The starting design is an antibody Fv that sits against the KilA-N domain of protein KilA from Escherichia phage P1, touching it with both chains. All structures here are model-generated, and the effects on binding are predicted from those interfaces, not measured.

Target: STTLPVICGVEITTDRAGRYNLNALHRASGLGAHKAPAQWLRTLSAKQLIEELEKETMQNCIVSFEGRGGGTFAHELLAVEYAGWISPAFRLKVNQTFIDY

Starting design: VH: EVQLLESGGGLVQPGGSLRLSCAASGFTIRDFVMSWVRQAPGKGLEWVSSILIIRDPTYYADSVKGRFTISRDNSKNTLYLQMNSLRAEDTAVYYCARQPIVRGLVPAEDPVWGQGTTVTVSS VL: QAVLTQPASLSASPGASASLTCTLRSGLSVGDYIIYWYQQKPGSPPQYLLRYKSDSVKQQGSGVPSRFSGSKDASANAGILLISGLQSEDEADYYCMIELPDSEVFGGGTKLTVL

Predicted complex (target, then binder):
Amino acid sequence: STTLPVICGVEITTDRAGRYNLNALHRASGLGAHKAPAQWLRTLSAKQLIEELEKETMQNCIVSFEGRGGGTFAHELLAVEYAGWISPAFRLKVNQTFIDY
Amino acid sequence: EVQLLESGGGLVQPGGSLRLSCAASGFTIRDFVMSWVRQAPGKGLEWVSSILIIRDPTYYADSVKGRFTISRDNSKNTLYLQMNSLRAEDTAVYYCARQPIVRGLVPAEDPVWGQGTTVTVSS
Amino acid sequence: QAVLTQPASLSASPGASASLTCTLRSGLSVGDYIIYWYQQKPGSPPQYLLRYKSDSVKQQGSGVPSRFSGSKDASANAGILLISGLQSEDEADYYCMIELPDSEVFGGGTKLTVL
């Protein structure tokens, strides 16, 4: 559908709050487990950013769910930061797709 | 000043249809995630459906998928719930709710609930 | 297993405190969620009380007395609504709620009786 961005052939799905599926971004990056969302979420910088964003917005900015359709879903500003953490090359691809989208 | 007012409830036979309305004032319905939540007599709260910001994606509880349709008319600042193929278990007070979900760095506001409208599905 | 579990009832004396728990099922961690709390009196719609994720991410509803507060018990995987200085008007049903990616989930509710 025209409502969801596609990056490197992977549709980046959202949840009911419009949060982006970080697992889909990880798949689109083509990188291994060392760049999975769980690894980013353990970093101090990711934790500090999430806390700051939640303080500013007073809403859940990261939500995870297991099962069909599951994954880690992140506020749009966090999804961009995750892409940047994956690699500079991936950041550029993600940013270009959102500009084209 | 923010208010939600539901209407359209009533008595209907099984298999029938009703359309609920929720008139919003004091805010622009388009800017918020809006939900329907119901409460059967003597029971707890059960989420029914939500309509999201931007391009209006919709979500439904499994118990109502395929039978209920949430929509909104931004020009009338009104949320709707079309209920088809009604069953006895759909008997409940139906509440309209503004959810505390917004985009960007804007702080989410408090959840707001309407007064409810009663739907009774009975022969 | 229900996503959120609340005790069906709780009694406490005027002036005392009540701790209302909202336990998440295994597979979910209470630390990951904002817990929303609602009060409902007979014949009335639910009223928002507060939301709580952590001491830095929490918000009291407009006009809600400070004797209502939120916290969490990580070892029990539970959110907690604390009502101190109980008054007779606090007798009500109390619901917790969390957001999941595809749904909103309510607990079954706790009926608080103030003796």

Binder residues carry H: for the heavy chain or L: for the light, and unprefixed residues belong to the target. Numbering is sequential along each chain and follows no antibody scheme.

CDR-H2 and CDR-L3 meet around the target loop bearing Arg16. H:Ser50 hydrogen-bonds to this arginine, H:Leu52 and H:Tyr59 lie against it, and L:Glu104 forms a salt bridge with it, while L:Glu99 pairs with Arg19. L:Pro101 rests among Asp15, Val63, Phe65 and Phe73. CDR-H3 runs past Thr57 and Gln59 and reaches Glu76 and Leu77. CDR-L1 meets Asn60, and CDR-L2 covers the helix carrying Glu51, Glu54 and Lys55.

The L:p.Lys58Met mutant is predicted to bind the target about as well as the starting design. Lysine and methionine alike only graze Met58 from this CDR-L2 position, so the charge probably has little to do here. We keep the lysine.

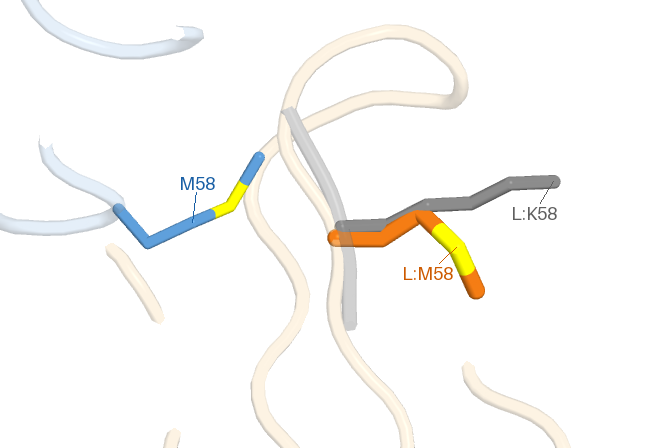
L:p.Lys58Met beside Met58, with the old side chain gray, the new one orange and the target blue. Here and below, any dashes link polar atoms that lie close in one sampled model; the text goes by what most predictions agree on, which may be fewer bonds.

The mutant combining L:p.Lys53Glu and L:p.Ser56Arg is predicted to perform worse than the starting design. L:Lys53 originally forms a salt bridge with Glu54, while L:Ser56 hydrogen-bonds to Glu51 and lies against Lys55. The mutant cannot be placed reliably, so its contacts are unknown. Repulsion is plausible, since the replacements would put an acid near Glu54 and a base near Lys55. Neither is kept.

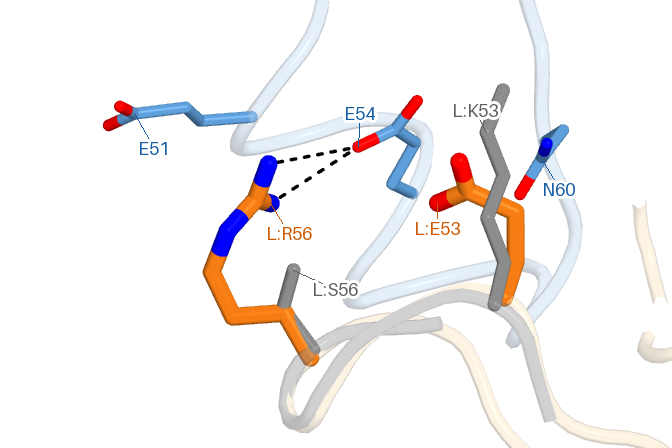
L:p.Ser56Arg and L:p.Lys53Glu with Glu51, Glu54 and Asn60, the old binder superimposed on the new pose.

Binding is next computed for H:p.Val102His, H:p.Val106Asn and L:p.Pro101Asn, which together neither help nor hurt. H:His102 touches Ala17 and hydrogen-bonds to Gln59 and the Asn60 backbone, where valine offers just a backbone bond to Gln59. L:Asn101 keeps Phe65 but loses the proline's other packing and its backbone bond to Arg16. H:Asn106, like valine, stays peripheral. Gains and losses may cancel, and the starting design stands.

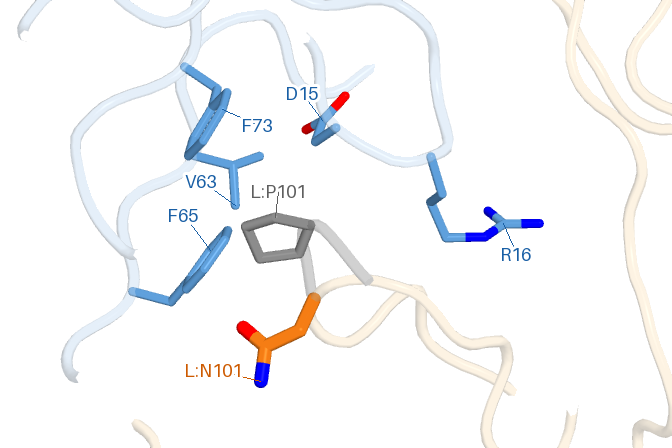
L:p.Pro101Asn with Asp15, Arg16, Val63, Phe65 and Phe73.

If we introduce H:p.Val106His, what we see is slightly tighter predicted binding. Both side chains merely brush Glu56 and Thr57 from CDR-H3, so the contacts do not explain the gain. This mutant becomes the best design so far.

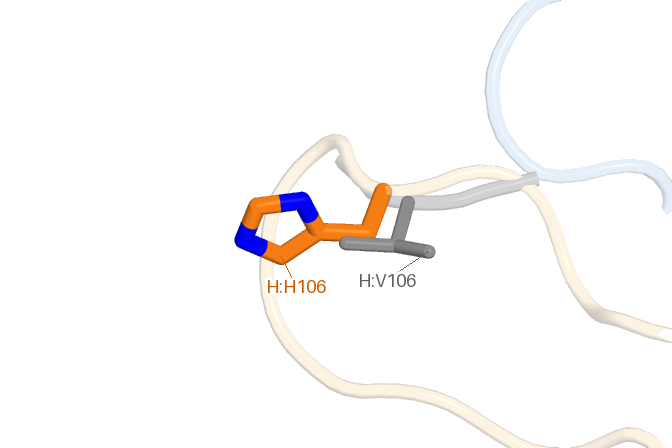
H:p.Val106His, with no target residue near enough to draw.

The mutant carrying H:p.Arg55Leu and L:p.Asp102Tyr is expected to bind about as well as the best design so far. In CDR-H2, leucine loses the arginine's hydrogen bond to Tyr101 and shifts its packing from Thr3 to Thr2. In CDR-L3, where aspartate hardly reaches the target, tyrosine lies against Asp15, Phe65, Gly69 and Phe73. H:Gly104 also loses its backbone bonds to His75 and Glu76. The added packing may offset these losses, but neither replacement is retained.

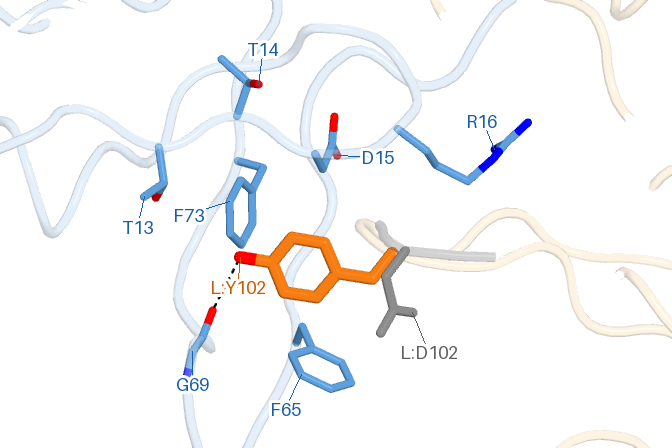
L:p.Asp102Tyr among Asp15, Arg16, Phe65, Gly69 and Phe73.

Against the target, L:p.Tyr33Phe is predicted to perform on par with the best design so far. In that design, L:Tyr33 of CDR-L1 only skims Asn60 and Ser64, and phenylalanine is similarly loose beside Asn60 and Val63. The hydroxyl therefore seems to contribute little. The tyrosine stays.

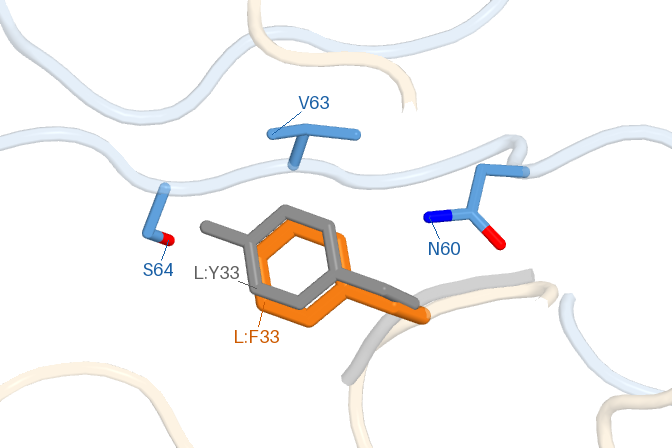
L:p.Tyr33Phe near Asn60, Val63 and Ser64.

Binding is modelled for H:p.Leu52Trp with H:p.Tyr59Asp, which leave it about level. Leucine contacts Arg16 and Ala17, whereas tryptophan covers Asp15 and Arg16. The short aspartate gives up the tyrosine's packing on Asp15 and Arg16 and its bonds to the Thr14 and Asp15 backbone. One aromatic ring in CDR-H2 may be standing in for another. We carry neither forward.

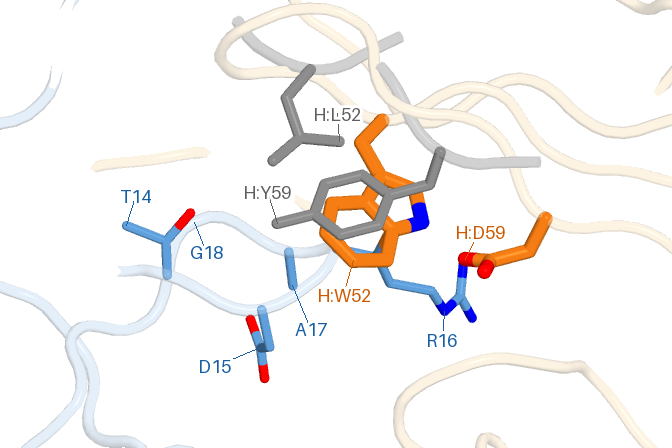
H:p.Leu52Trp and H:p.Tyr59Asp along the target loop from Thr14 to Gly18.

If we introduce H:p.Arg55Asn, L:p.Arg51Val and L:p.Lys53Glu, we see far looser predicted binding. They remove side chains that bond to Tyr101, to the Met58 backbone, and to Glu54 and Asn60, respectively. Note that L:Arg51 contacts the target despite being a framework residue. No dependable pose emerges, and although these lost polar links are a plausible cause, we cannot divide the blame. The set is dropped.

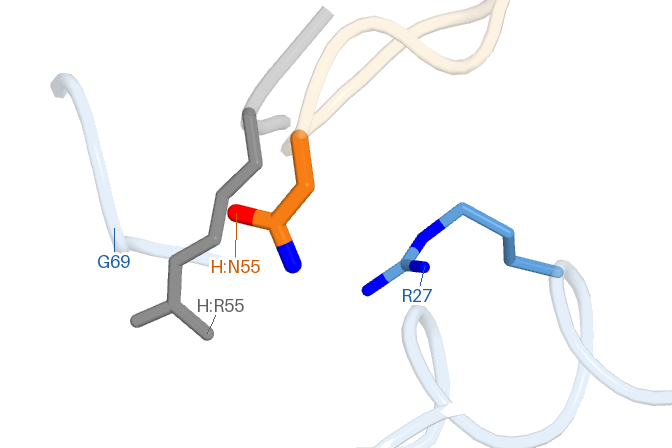
H:p.Arg55Asn with Arg27 and Gly69, the old binder overlaid on the new pose.

The mutant with H:p.Leu52Trp, H:p.Leu105Lys and L:p.Lys53Asp is predicted to bind far worse and is also dropped. Its placement is uncertain, so we reason from the old contacts. H:Leu105 makes a hydrophobic contact with Leu77, which a charged lysine may suit poorly, and L:Asp53 would turn the salt bridge with Glu54 into a meeting of acids. The tryptophan beside Arg16 is a weaker suspect, having been tolerated in another combination.

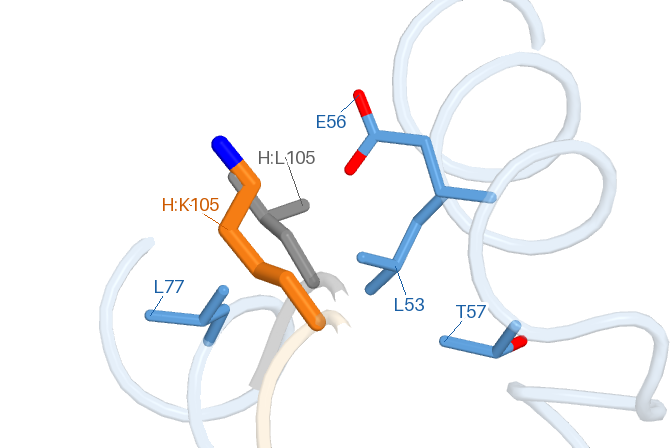
H:p.Leu105Lys with Leu53, Glu56, Thr57 and Leu77.

In the predictions, H:p.Val102Leu performs on par with the best design so far. Both residues bond to Gln59 through their backbone, an interaction that needs no extra side-chain carbon. Valine remains.

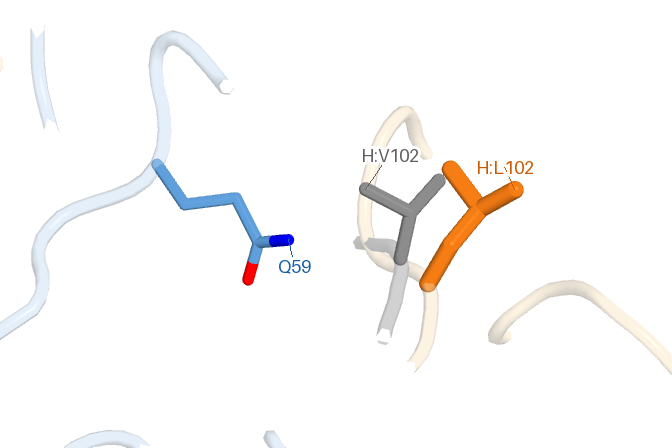
H:p.Val102Leu beside Gln59.

Binding is computed for H:p.Arg55Leu with H:p.His106Val, which together hurt it. The first removes an arginine that touches Thr3 and hydrogen-bonds to Tyr101, and the second undoes the earlier slight gain near Glu56 and Thr57. Both may contribute, though there is no trustworthy pose to inspect. Neither is adopted.

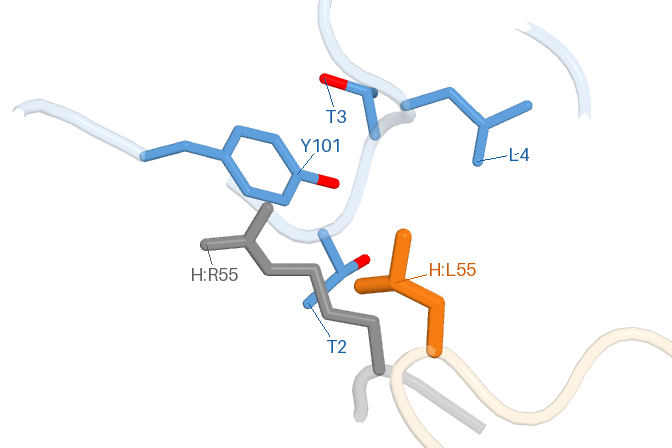
H:p.Arg55Leu with Thr2, Thr3, Leu4 and Tyr101.

If we introduce L:p.Glu99Asp and L:p.Glu104Gln, we see tighter predicted binding. Beforehand, both CDR-L3 glutamates form salt bridges with Arg16, and L:Glu99 also reaches Arg19. Afterwards, the shorter L:Asp99 pairs with Arg16, while neutral L:Gln104 scarcely meets it. Lost salt bridges do not readily explain a gain, though crowded acids can repel each other and are costly to strip of water. Both replacements enter the best design so far.

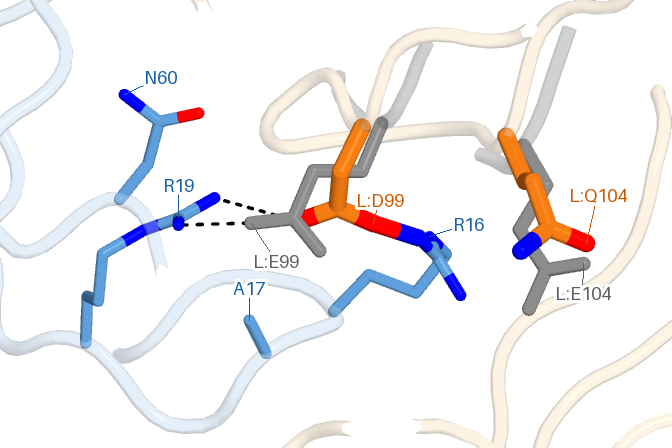
L:p.Glu99Asp and L:p.Glu104Gln with Arg16, Ala17, Arg19 and Asn60.

The mutant combining H:p.Pro107Lys, L:p.Leu28Asn and L:p.Asp102Tyr is predicted to bind better. H:Lys107 reaches Met58, where proline makes only glancing contact with Glu56 and Thr57. L:Tyr102 replaces a nearly idle aspartate with a ring against Asp15, Gly69 and Phe73. Neither L:Leu28 nor L:Asn28 contacts the target consistently. Added packing is a likely reason, although no replacement is isolated. All three go forward.

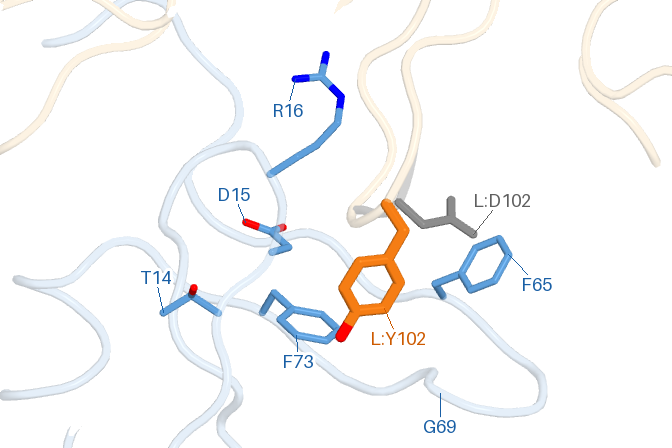
L:p.Asp102Tyr with Thr14, Asp15, Arg16, Phe65, Gly69 and Phe73.

Against the target, H:p.Leu52Glu with H:p.His106Asn is expected to perform slightly better than the best design so far. Leucine here touches only Arg16, whereas glutamate lies along Arg16, Ala17 and Gly18 and hydrogen-bonds to the Gly18 backbone. A hydrogen-bond acceptor plausibly suits this loop. H:Asn106 remains at the fringe near Thr57, but it may share the credit. We keep both.

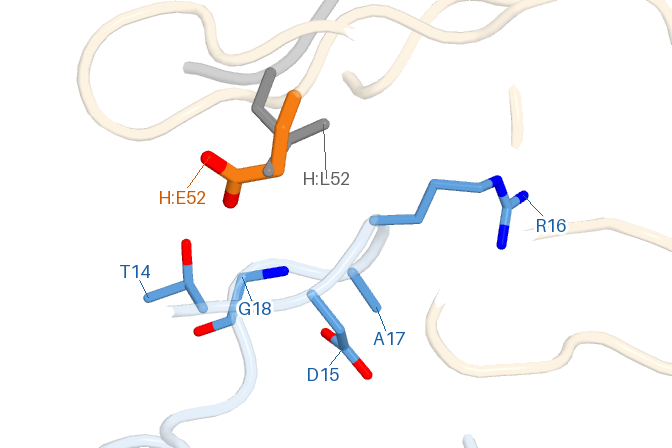
H:p.Leu52Glu beside Thr14, Asp15, Arg16, Ala17 and Gly18.

Binding is modelled for H:p.Asn106His with L:p.Asp99Glu, which hurt it slightly. In this background either acid bridges to Arg16 and Arg19, and histidine, like asparagine, hardly meets the target. The small cost may be indirect, since H:Ile101 leaves Ala17 and the backbone bonds from H:Val102 to Gln59 and from L:Ser103 to Arg16 disappear. These reversions are set aside.

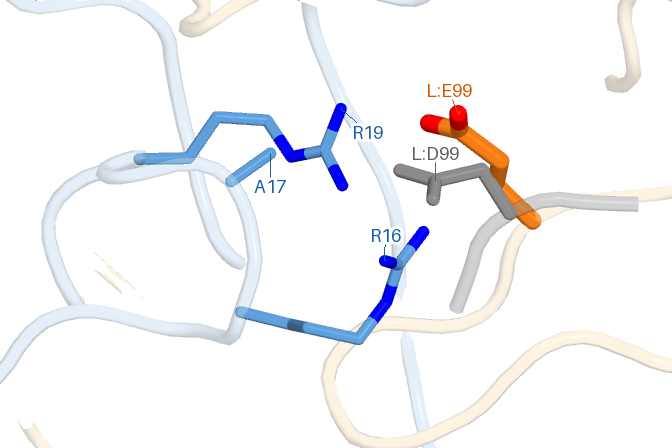
L:p.Asp99Glu with Arg16, Ala17 and Arg19.

If we introduce H:p.Arg55Leu, L:p.Asp99Glu and L:p.Gln104Glu, we see looser predicted binding. Leucine stays against Thr2 but leaves Tyr101. L:Glu99 retains the bridges to Arg16 and Arg19, and L:Glu104 regains its bridge to Arg16, yet H:Ser50 loses its hold on that arginine. An added salt bridge may thus come at a neighbour's expense, though the leucine could also be responsible. None is kept.

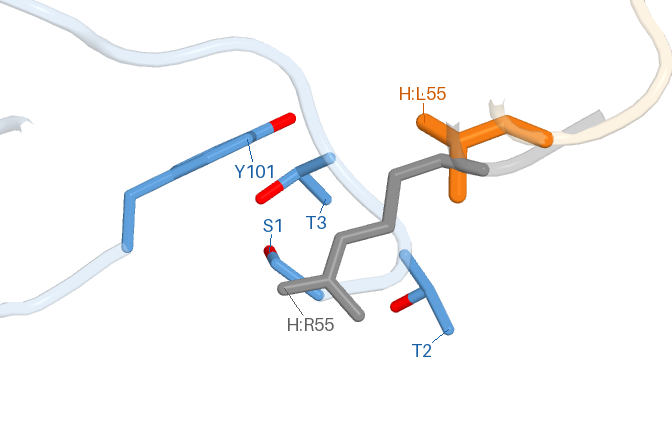
H:p.Arg55Leu with Ser1, Thr2, Thr3 and Tyr101.

The mutant pairing L:p.Asp32Gly with L:p.Asp99Glu is predicted to bind about as well as the best design so far. L:Asp32 bonds to Asn60 through its backbone, and glycine does the same. L:Glu99 keeps the bridge to Arg16 but not to Arg19. This suggests that the length of the acid matters little, unless the glycine compensates. The design is unchanged.

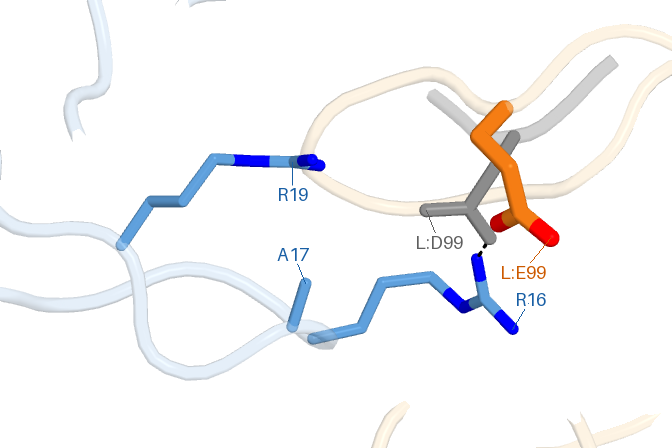
L:p.Asp99Glu near Arg16, Ala17 and Arg19.

Against the target, H:p.Val102Pro is predicted to perform worse than the best design so far. Proline touches Ala17 and Gln59 but loses the backbone hydrogen bond to Gln59. It has no amide hydrogen to donate and also constrains the loop. Since the tolerated leucine and histidine both retain a hydrogen bond to Gln59, that bond probably matters more than added packing. Valine stays.

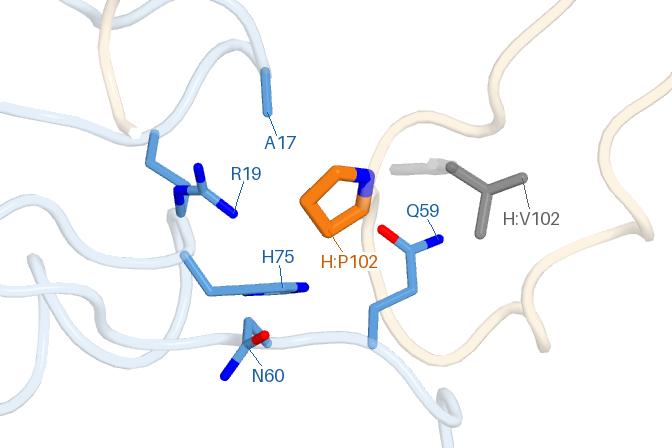
H:p.Val102Pro with Ala17, Arg19, Gln59, Asn60 and His75.

The best design overall carries H:p.Leu52Glu, H:p.Val106Asn, H:p.Pro107Lys, L:p.Leu28Asn, L:p.Glu99Asp, L:p.Asp102Tyr and L:p.Glu104Gln. It is predicted to bind far better than the start, with moderate confidence in the modelled interface.

Final design: VH: EVQLLESGGGLVQPGGSLRLSCAASGFTIRDFVMSWVRQAPGKGLEWVSSIEIIRDPTYYADSVKGRFTISRDNSKNTLYLQMNSLRAEDTAVYYCARQPIVRGLNKAEDPVWGQGTTVTVSS VL: QAVLTQPASLSASPGASASLTCTLRSGNSVGDYIIYWYQQKPGSPPQYLLRYKSDSVKQQGSGVPSRFSGSKDASANAGILLISGLQSEDEADYYCMIDLPYSQVFGGGTKLTVL

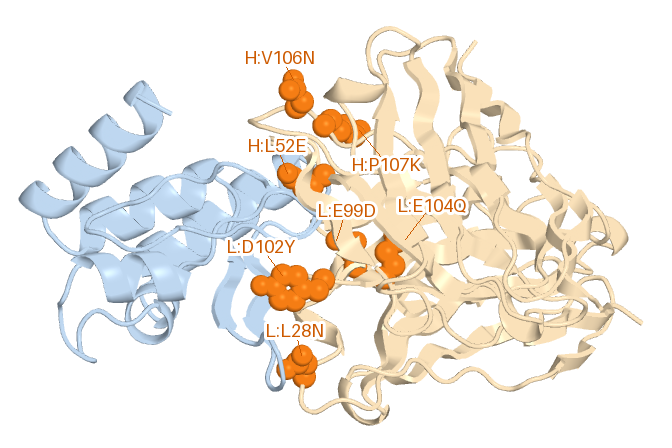
The whole final complex, with the target pale blue, the binder pale orange and side chains that differ from the start as orange spheres.

The predictions favor a binder that surrounds Arg16 with polar groups and close packing. In CDR-L3, this means an acid, L:Asp99, facing Arg16 and Arg19, accompanied by neutral L:Gln104. In CDR-H2, H:Ser50, H:Glu52 and H:Tyr59 supply hydrogen bonds to the same loop. The neighbouring Phe65 and Phe73 patch appears to suit the rings of L:Pro101 and L:Tyr102. Most gains come from combined replacements, so these individual preferences remain inferences.

Elsewhere, the predictions favor a backbone at H:Val102 that can bond to Gln59, hydrophobic H:Leu105 against Leu77, a polar residue such as H:Asn106 at the rim, and the long side chains of H:Lys107 and L:Arg51 against Met58. They also favor keeping positive L:Lys53 opposite Glu54 and H:Arg55 beside Tyr101. The clearest thing to avoid is proline in place of H:Val102. Acids in place of L:Lys53 appear only in combinations predicted to bind worse, and no mutant that shortens H:Arg55 comes out ahead. Nor do the predictions reward crowding another acid around Arg16 for the sake of a salt bridge.